Target, an HPt domain-containing protein from Pseudomonadota: MTHPVLDPRLGVECTYGDPVTWREALDLLYDLLPEYADNLSAALKAGDTVRMHSVAHGLSGASSYCGTVAVHASAKQLEALCLYENASALGEAVNTVLHNIGRLMHLRQSGLPAADGDPIY

Starting nanobody, numbered sequentially along the chain: EVQLLESGGGEVQPGGSLRLSCAASGFLFDSLFSSWYRQAPGKQREWVSTIGLAGRTDYAESVKGRFTISRDNAKNTLYLQMSSLRAEDTAVYYCAKAFNYPDSDDEGGVDYWGQGTLVTVKP

The two are predicted to dock like this:
């Protein structure tokens, strides 16, 4: 069972039915994705769970209104794992977030759907 | 599909320099982490360098200060500028792409490999 990379109708719903606000939020997220990816990778390499939690928390917030379901869900899962000190799962959780960031970045080059478009998996 | 093709290898004297290139085709060169690995004759393949999506760079201790990784997203090309080359740098050099940041000899996270380009540093 996979989450959509992008669900435009969900994103518009989360921005109170305003596709302009949705697109602005999505564009801002896209600008931030490279730094989120690099910071998560650096935190994993350093074993820095506090930083990992901080980055995951920020990504979860930044992706919460965009319809970027896969990124948002994996960021929230990572955030939760950081709090419970589940070190054996942290590497896999970071890798899942990084994979989903890559899928979302790939989608921009393929062409973003309209605000009333179907979910993209 | 992602395809990676290295070039720029050759013979060089100790202390010399080479620049390796990796041409990428397929999707989203700039959305995957890019790295270089190398394999000396009779040895396991080892990690050399990685460049992050926002431009952060990391290097194996053995090459730090001598090698520089860079990329040109407009050309979908990854580079490795090698200087102060030593006999121990002799290896086949591989371009690698991954969804997960490569930072160790563990190759399990690499998603795409090139065919390699040979660098020979004379003793």

All structures and binding outcomes below were computed rather than measured.

## Mutant 1

Versus the running best, the L53->D + F99->R mutant was predicted to be a far weaker binder. Binder L53 had packed against target P34 and hydrogen-bonded through its backbone to D38, while binder F99 had covered target H99 and G102. The mutant could not be placed reliably, but putting charges at two hydrophobic contacts was a plausible cause.

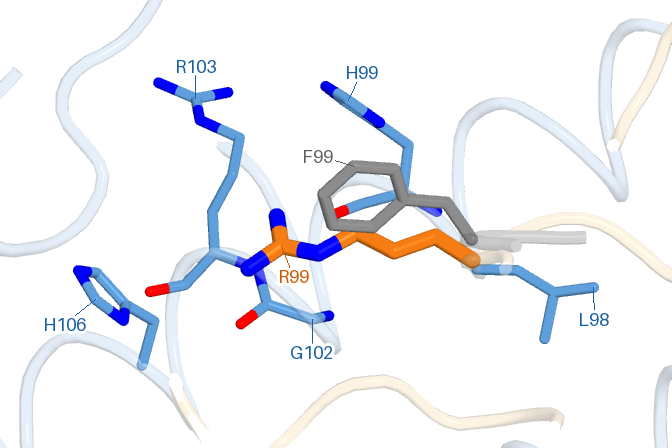
F99->R overlaid on the earlier pose near target H99, G102 and R103, with the old side chain gray, the new one orange and target residues blue. Only one of the repeated predictions is pictured each time, with dashes for its possible hydrogen bonds; the description keeps to bonds found in a majority of the models.

## Mutant 2

Edited by L28->S + S31->N, the binder was predicted to bind about as strongly, and the starting design was kept. Binder L28 had rested on target Q109, whereas serine only grazed H106 and Q109. Binder position 31 lost its contact with target M105. Neither original contact appeared essential.

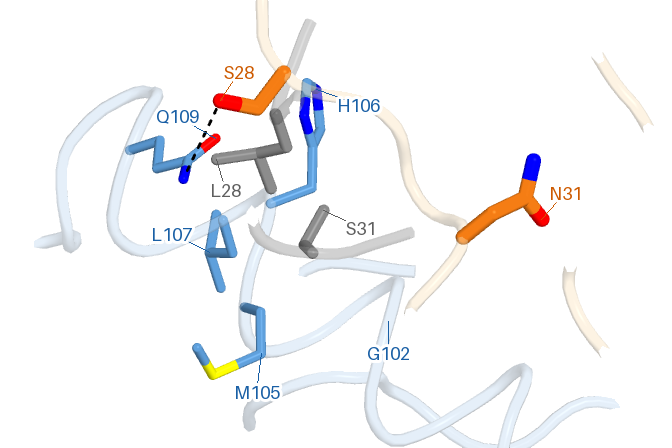
L28->S + S31->N near target M105, H106 and Q109.

## Mutant 3

Given F33->Y + A54->N, the mutant was expected to fall far short of the running best. Binder F33 had packed against target L98, and binder A54 had nestled against target P34, E35 and D38. Both replacements were larger and more polar, which may have disturbed a close fit, although no dependable pose emerged.

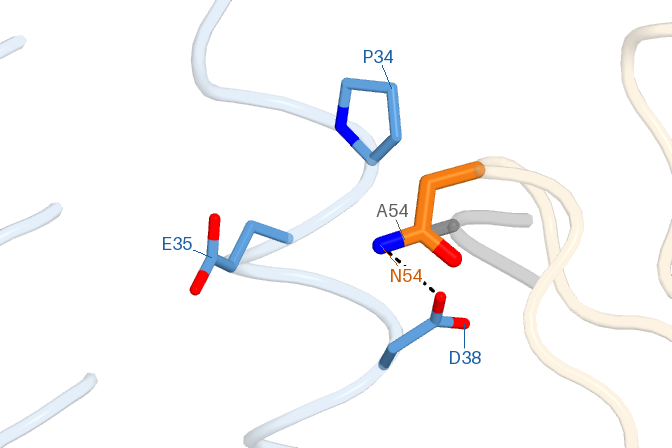
A54->N near target P34, E35 and D38.

## Mutant 4

Mutant F27->Y + L28->Q was modelled as roughly equivalent to the running best and was not retained. Binder Y27 kept the packing against target H106 and added a hydrogen bond, while binder Q28 still lay against target Q109. Binder D58 also gained packing against target K45. The added contacts brought no evident benefit.

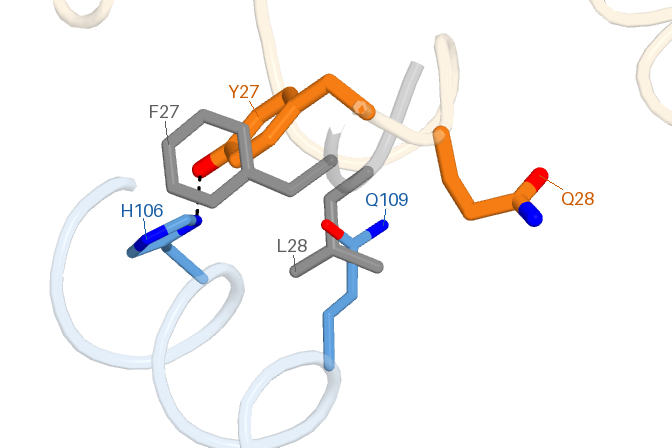
F27->Y + L28->Q near target H106 and Q109, with the old binder overlaid on the new pose.

## Mutant 5

Versus the running best, F27->H + G52->H was computed to be much the weaker binder. Binder F27 had leaned on target H106, and binder G52 had only brushed target D38. The new pose was uncertain, but a ring in place of glycine may have crowded or reshaped the CDR2 loop that held D38.

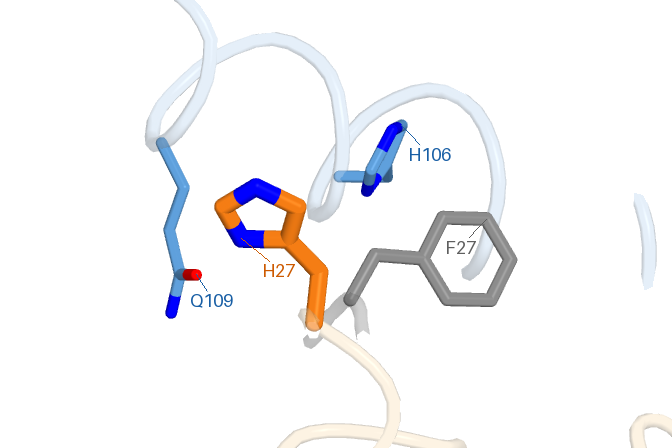
F27->H overlaid on the earlier pose near target H106 and Q109.

## Mutant 6

With F33->Y + L53->F, the binder was predicted to bind less strongly. Binder F33 and L53 had contacted target L98 and P34, respectively. An added hydroxyl or a bulkier ring may have fitted these nonpolar contacts poorly, but the new contacts could not be established.

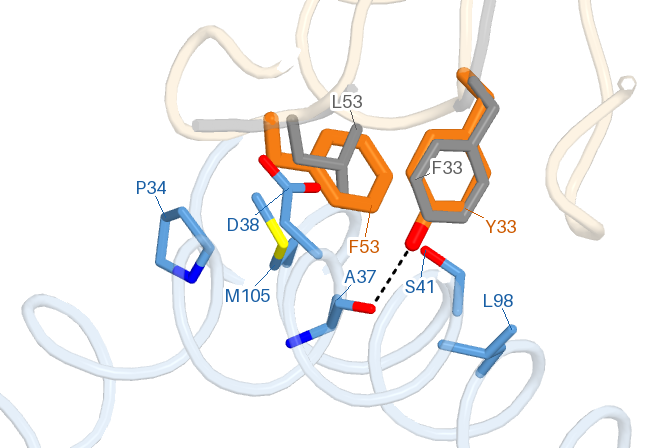
F33->Y + L53->F near target P34, A37, D38 and L98.

## Mutant 7

Given L28->I + L53->I, the mutant was expected to fall short of the running best. The two leucines had packed against target Q109 and P34, respectively, and no reliable pose was obtained without them. Isoleucine is similarly hydrophobic but branches nearer the backbone, suggesting that shape mattered at one or both sites.

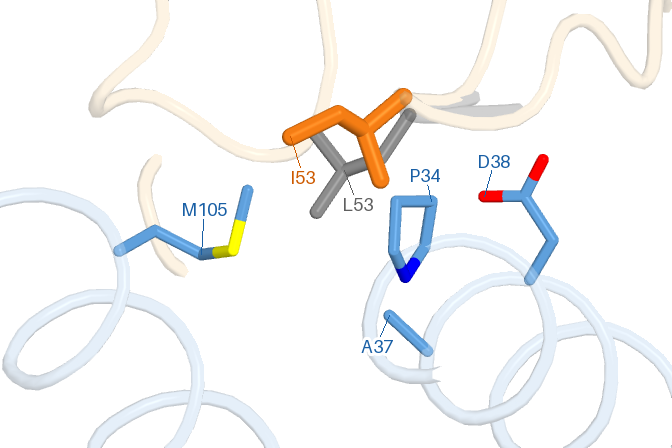
L53->I near target P34, A37, D38 and M105.

## Mutant 8

Mutant S31->D + N100->V was modelled as a greatly improved binder and became the running best. Binder D31 kept serine's contact with target M105, added packing against H106, and hydrogen-bonded to H106 and Q109. Binder V100 lay against target N95, as asparagine had. The carboxylate plausibly suited those hydrogen-bond donors, and valine may have been easier to bury, but the two effects were not separated.

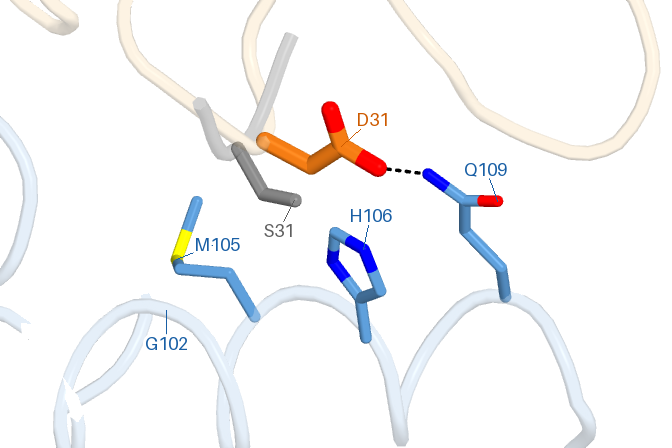
S31->D near target M105, H106 and Q109.

## Mutant 9

Versus the new running best, F27->R + G55->K was predicted to be the weaker binder. Binder R27 lost the aromatic packing against target H106 and only skimmed Q109. Binder K55 preserved the backbone hydrogen bond to target D38. Lost packing, or loop strain from replacing glycine, could have accounted for the decline.

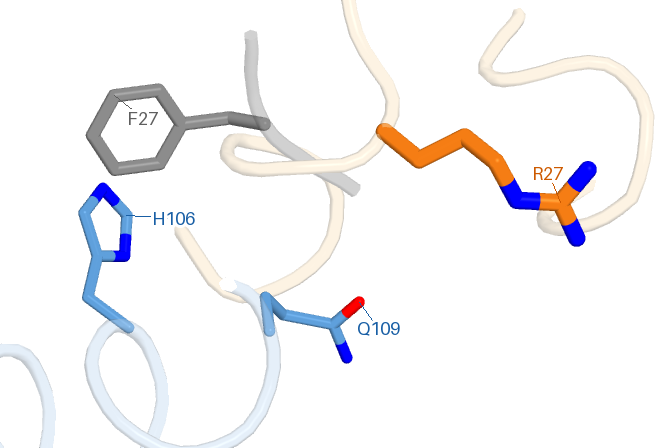
F27->R near target H106 and Q109.

## Mutant 10

Edited by F99->Y + G109->D, the binder was predicted to bind more strongly, and both edits were carried forward. Binder Y99 covered target H99, G102 and R103, just as phenylalanine had in the running best. Binder position 109 made no persistent target contact before or after. The contacts did not explain the gain.

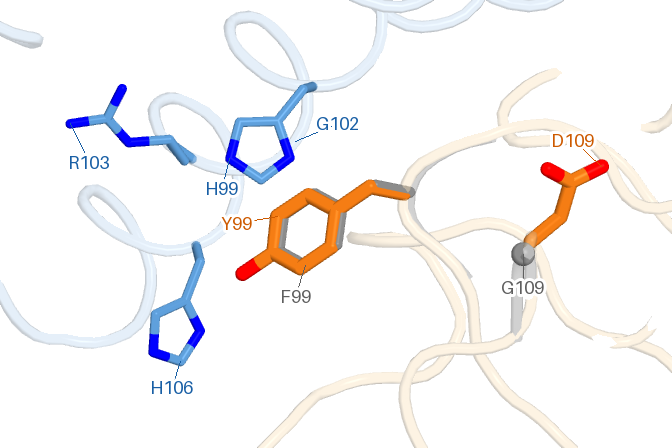
F99->Y + G109->D, shown with target H99, G102, R103 and H106.

## Mutant 11

Given L32->F + R56->N, the mutant was expected to fall far below the running best. Binder L32 had scarcely reached target G102, whereas phenylalanine packed against G102 and H106. Binder N56 still held target D38 but lost A42. Elsewhere, binder V100 gained contact with target L98, and binder L28 lost its backbone hydrogen bond to target Q109. Neither the extra packing nor removing a positive charge near target K45 appeared to offset the losses.

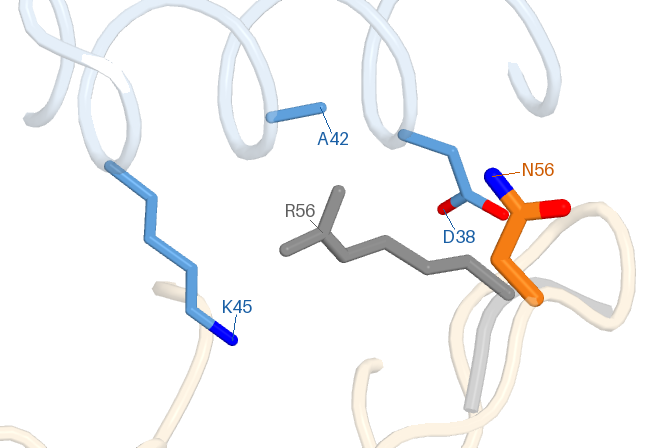
R56->N near target D38, A42 and K45.

## Mutant 12

Mutant L28->I + L32->F was modelled as a severely compromised binder. Binder I28 retained the backbone hydrogen bond to target Q109 and added packing there. Binder position 32 traded a faint contact with target G102 for packing against H106, which binder D31 also gained. These contacts offered no clear reason for the decline.

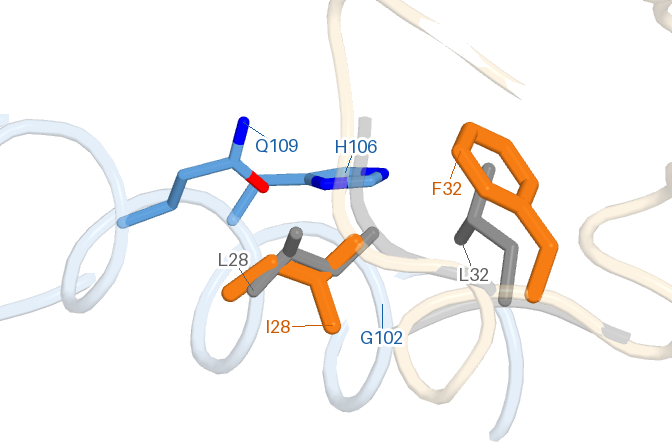
L28->I + L32->F near target G102, H106 and Q109.

## Mutant 13

Versus the running best, L28->I + D103->A was computed to be the weaker binder. Binder I28 lost the backbone hydrogen bond to target Q109, and binder A103 lost aspartate's marginal contact with target K45. Either the missing bond or reduced attraction to that lysine may have contributed.

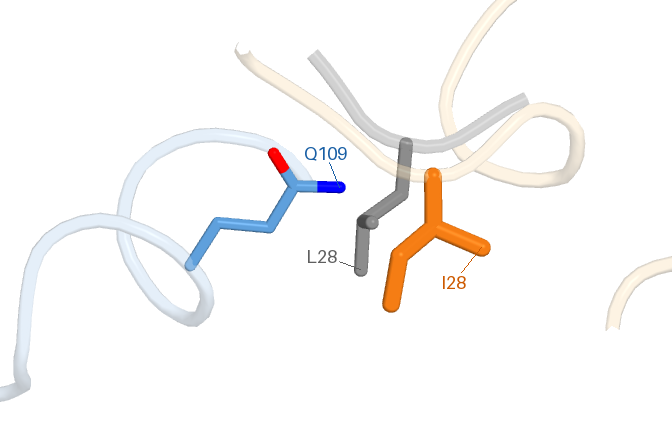
L28->I near target Q109.

## Mutant 14

With A54->W + V100->S, the binder was predicted to bind far less strongly. Binder A54 had fitted against target P34, E35 and D38, and binder V100 against target N95. No trustworthy pose resulted. Tryptophan was probably too large for the alanine site, and serine offered less nonpolar surface than valine.

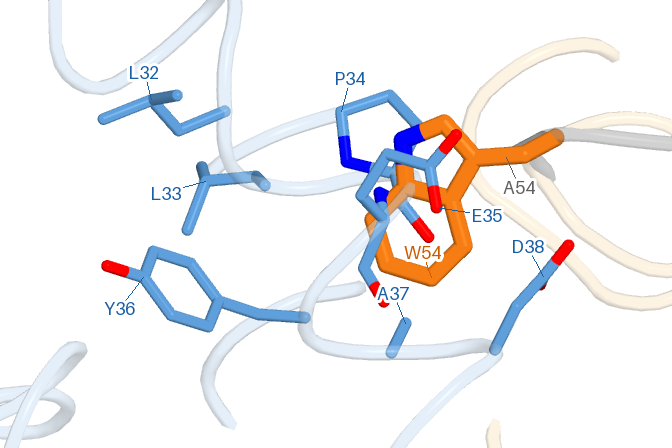
A54->W overlaid on the earlier pose near target P34, E35 and D38.

## Mutant 15

Given L28->I + R56->N, the mutant was expected to trail the running best by a wide margin. Binder I28 and N56 packed against target Q109 and D38, respectively, but both lost their backbone hydrogen bonds. Contact with target A42 disappeared, as in mutant 11, suggesting that arginine's long side chain provided useful reach.

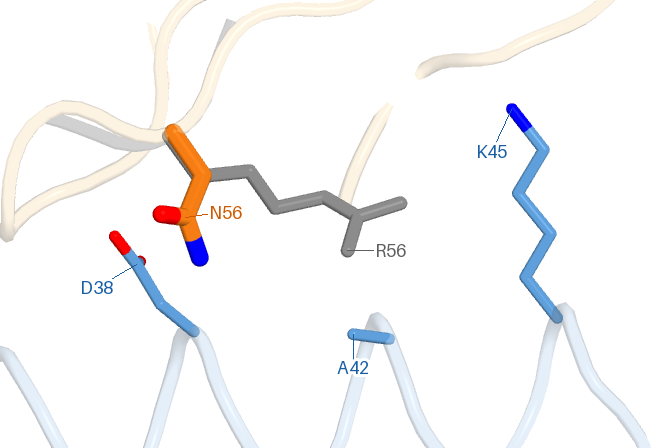
R56->N near target D38, A42 and K45.

## Mutant 16

Mutant A54->Y + Y99->G was modelled as a much poorer binder. Its placement was unresolved. Tyrosine probably crowded target P34, E35 and D38 where alanine had fitted, while glycine removed the ring that had covered target H99, G102 and R103.

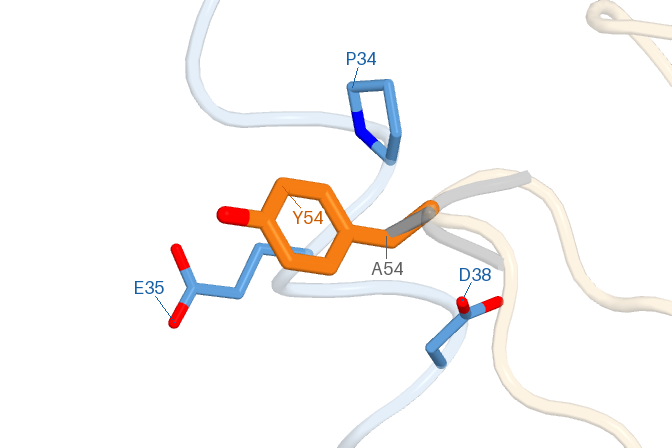
A54->Y near target P34, E35 and D38.

## Mutant 17

Versus the running best, L28->S + A54->R was predicted to be a far weaker binder. Binder S28 lost the backbone hydrogen bond to target Q109. Binder R54 bonded to the backbone of target D31 and kept its own backbone bond to target D38, but no longer packed against E35 or D38. Binder G55 and R56 lost their bonds to target D38, while binder R56 reached target S41 and binder L53 met target M105. Accommodating arginine apparently displaced CDR2, despite the complementary acidic surface.

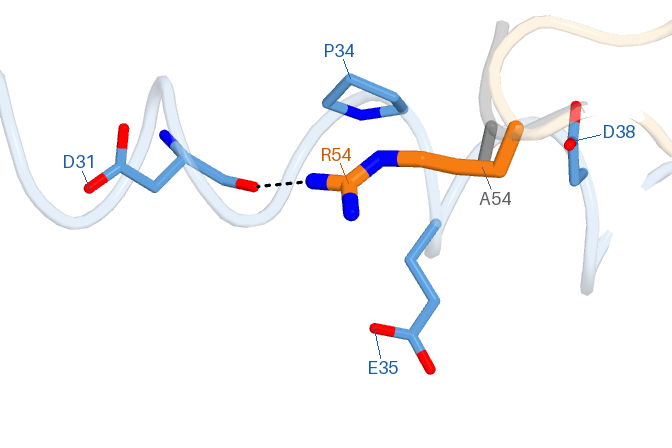
A54->R near target D31, P34, E35 and D38.

## Final design

The overall best was mutant 10, which carried S31->D + F99->Y + N100->V + G109->D and was predicted to bind far more strongly than the starting design.

Its sequence: EVQLLESGGGEVQPGGSLRLSCAASGFLFDDLFSSWYRQAPGKQREWVSTIGLAGRTDYAESVKGRFTISRDNAKNTLYLQMSSLRAEDTAVYYCAKAYVYPDSDDEGDVDYWGQGTLVTVKP

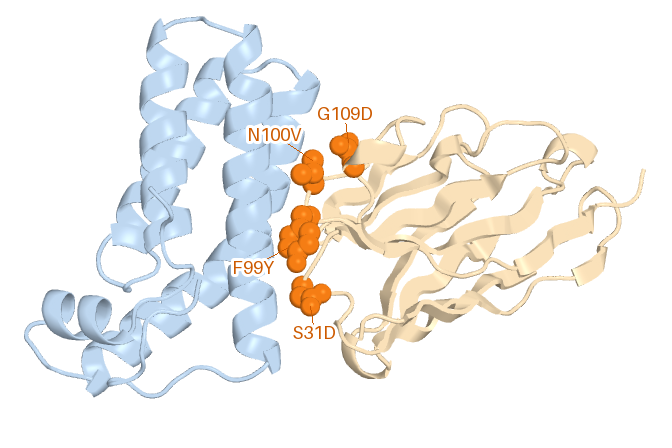
The whole final complex, with the target pale blue, the binder pale orange and side chains that differ from the start as orange spheres.

Because edits came in pairs, preferences at single positions remained inferences. The predictions favored an unchanged CDR2, with the backbone of binder residues 53 to 56 hydrogen-bonding to target D38. This arrangement used leucine at 53 against target P34 and A37, small residues at binder 52, 54 and 55, a long arginine at 56 reaching target A42, and binder D58 in a salt bridge with target K45.

Around it, the predictions favored aromatic rings at binder 33 (on target A37 and L98), 99 (on target H99, G102 and R103) and the unedited 101 (on target S41). They also favored binder V100 against target N95 together with binder D31 against target M105, although the aspartate's hydrogen bonds did not persist in the final model. Binder position 28, whose backbone bonded to target Q109 in that model, had tolerated serine and glutamine in the starting design.

The predictions argued against enlarging binder A54, replacing L53, shortening R56 or removing the ring at 99. Every pair containing L28->I, L32->F or F33->Y also fared worse, sometimes despite added contacts.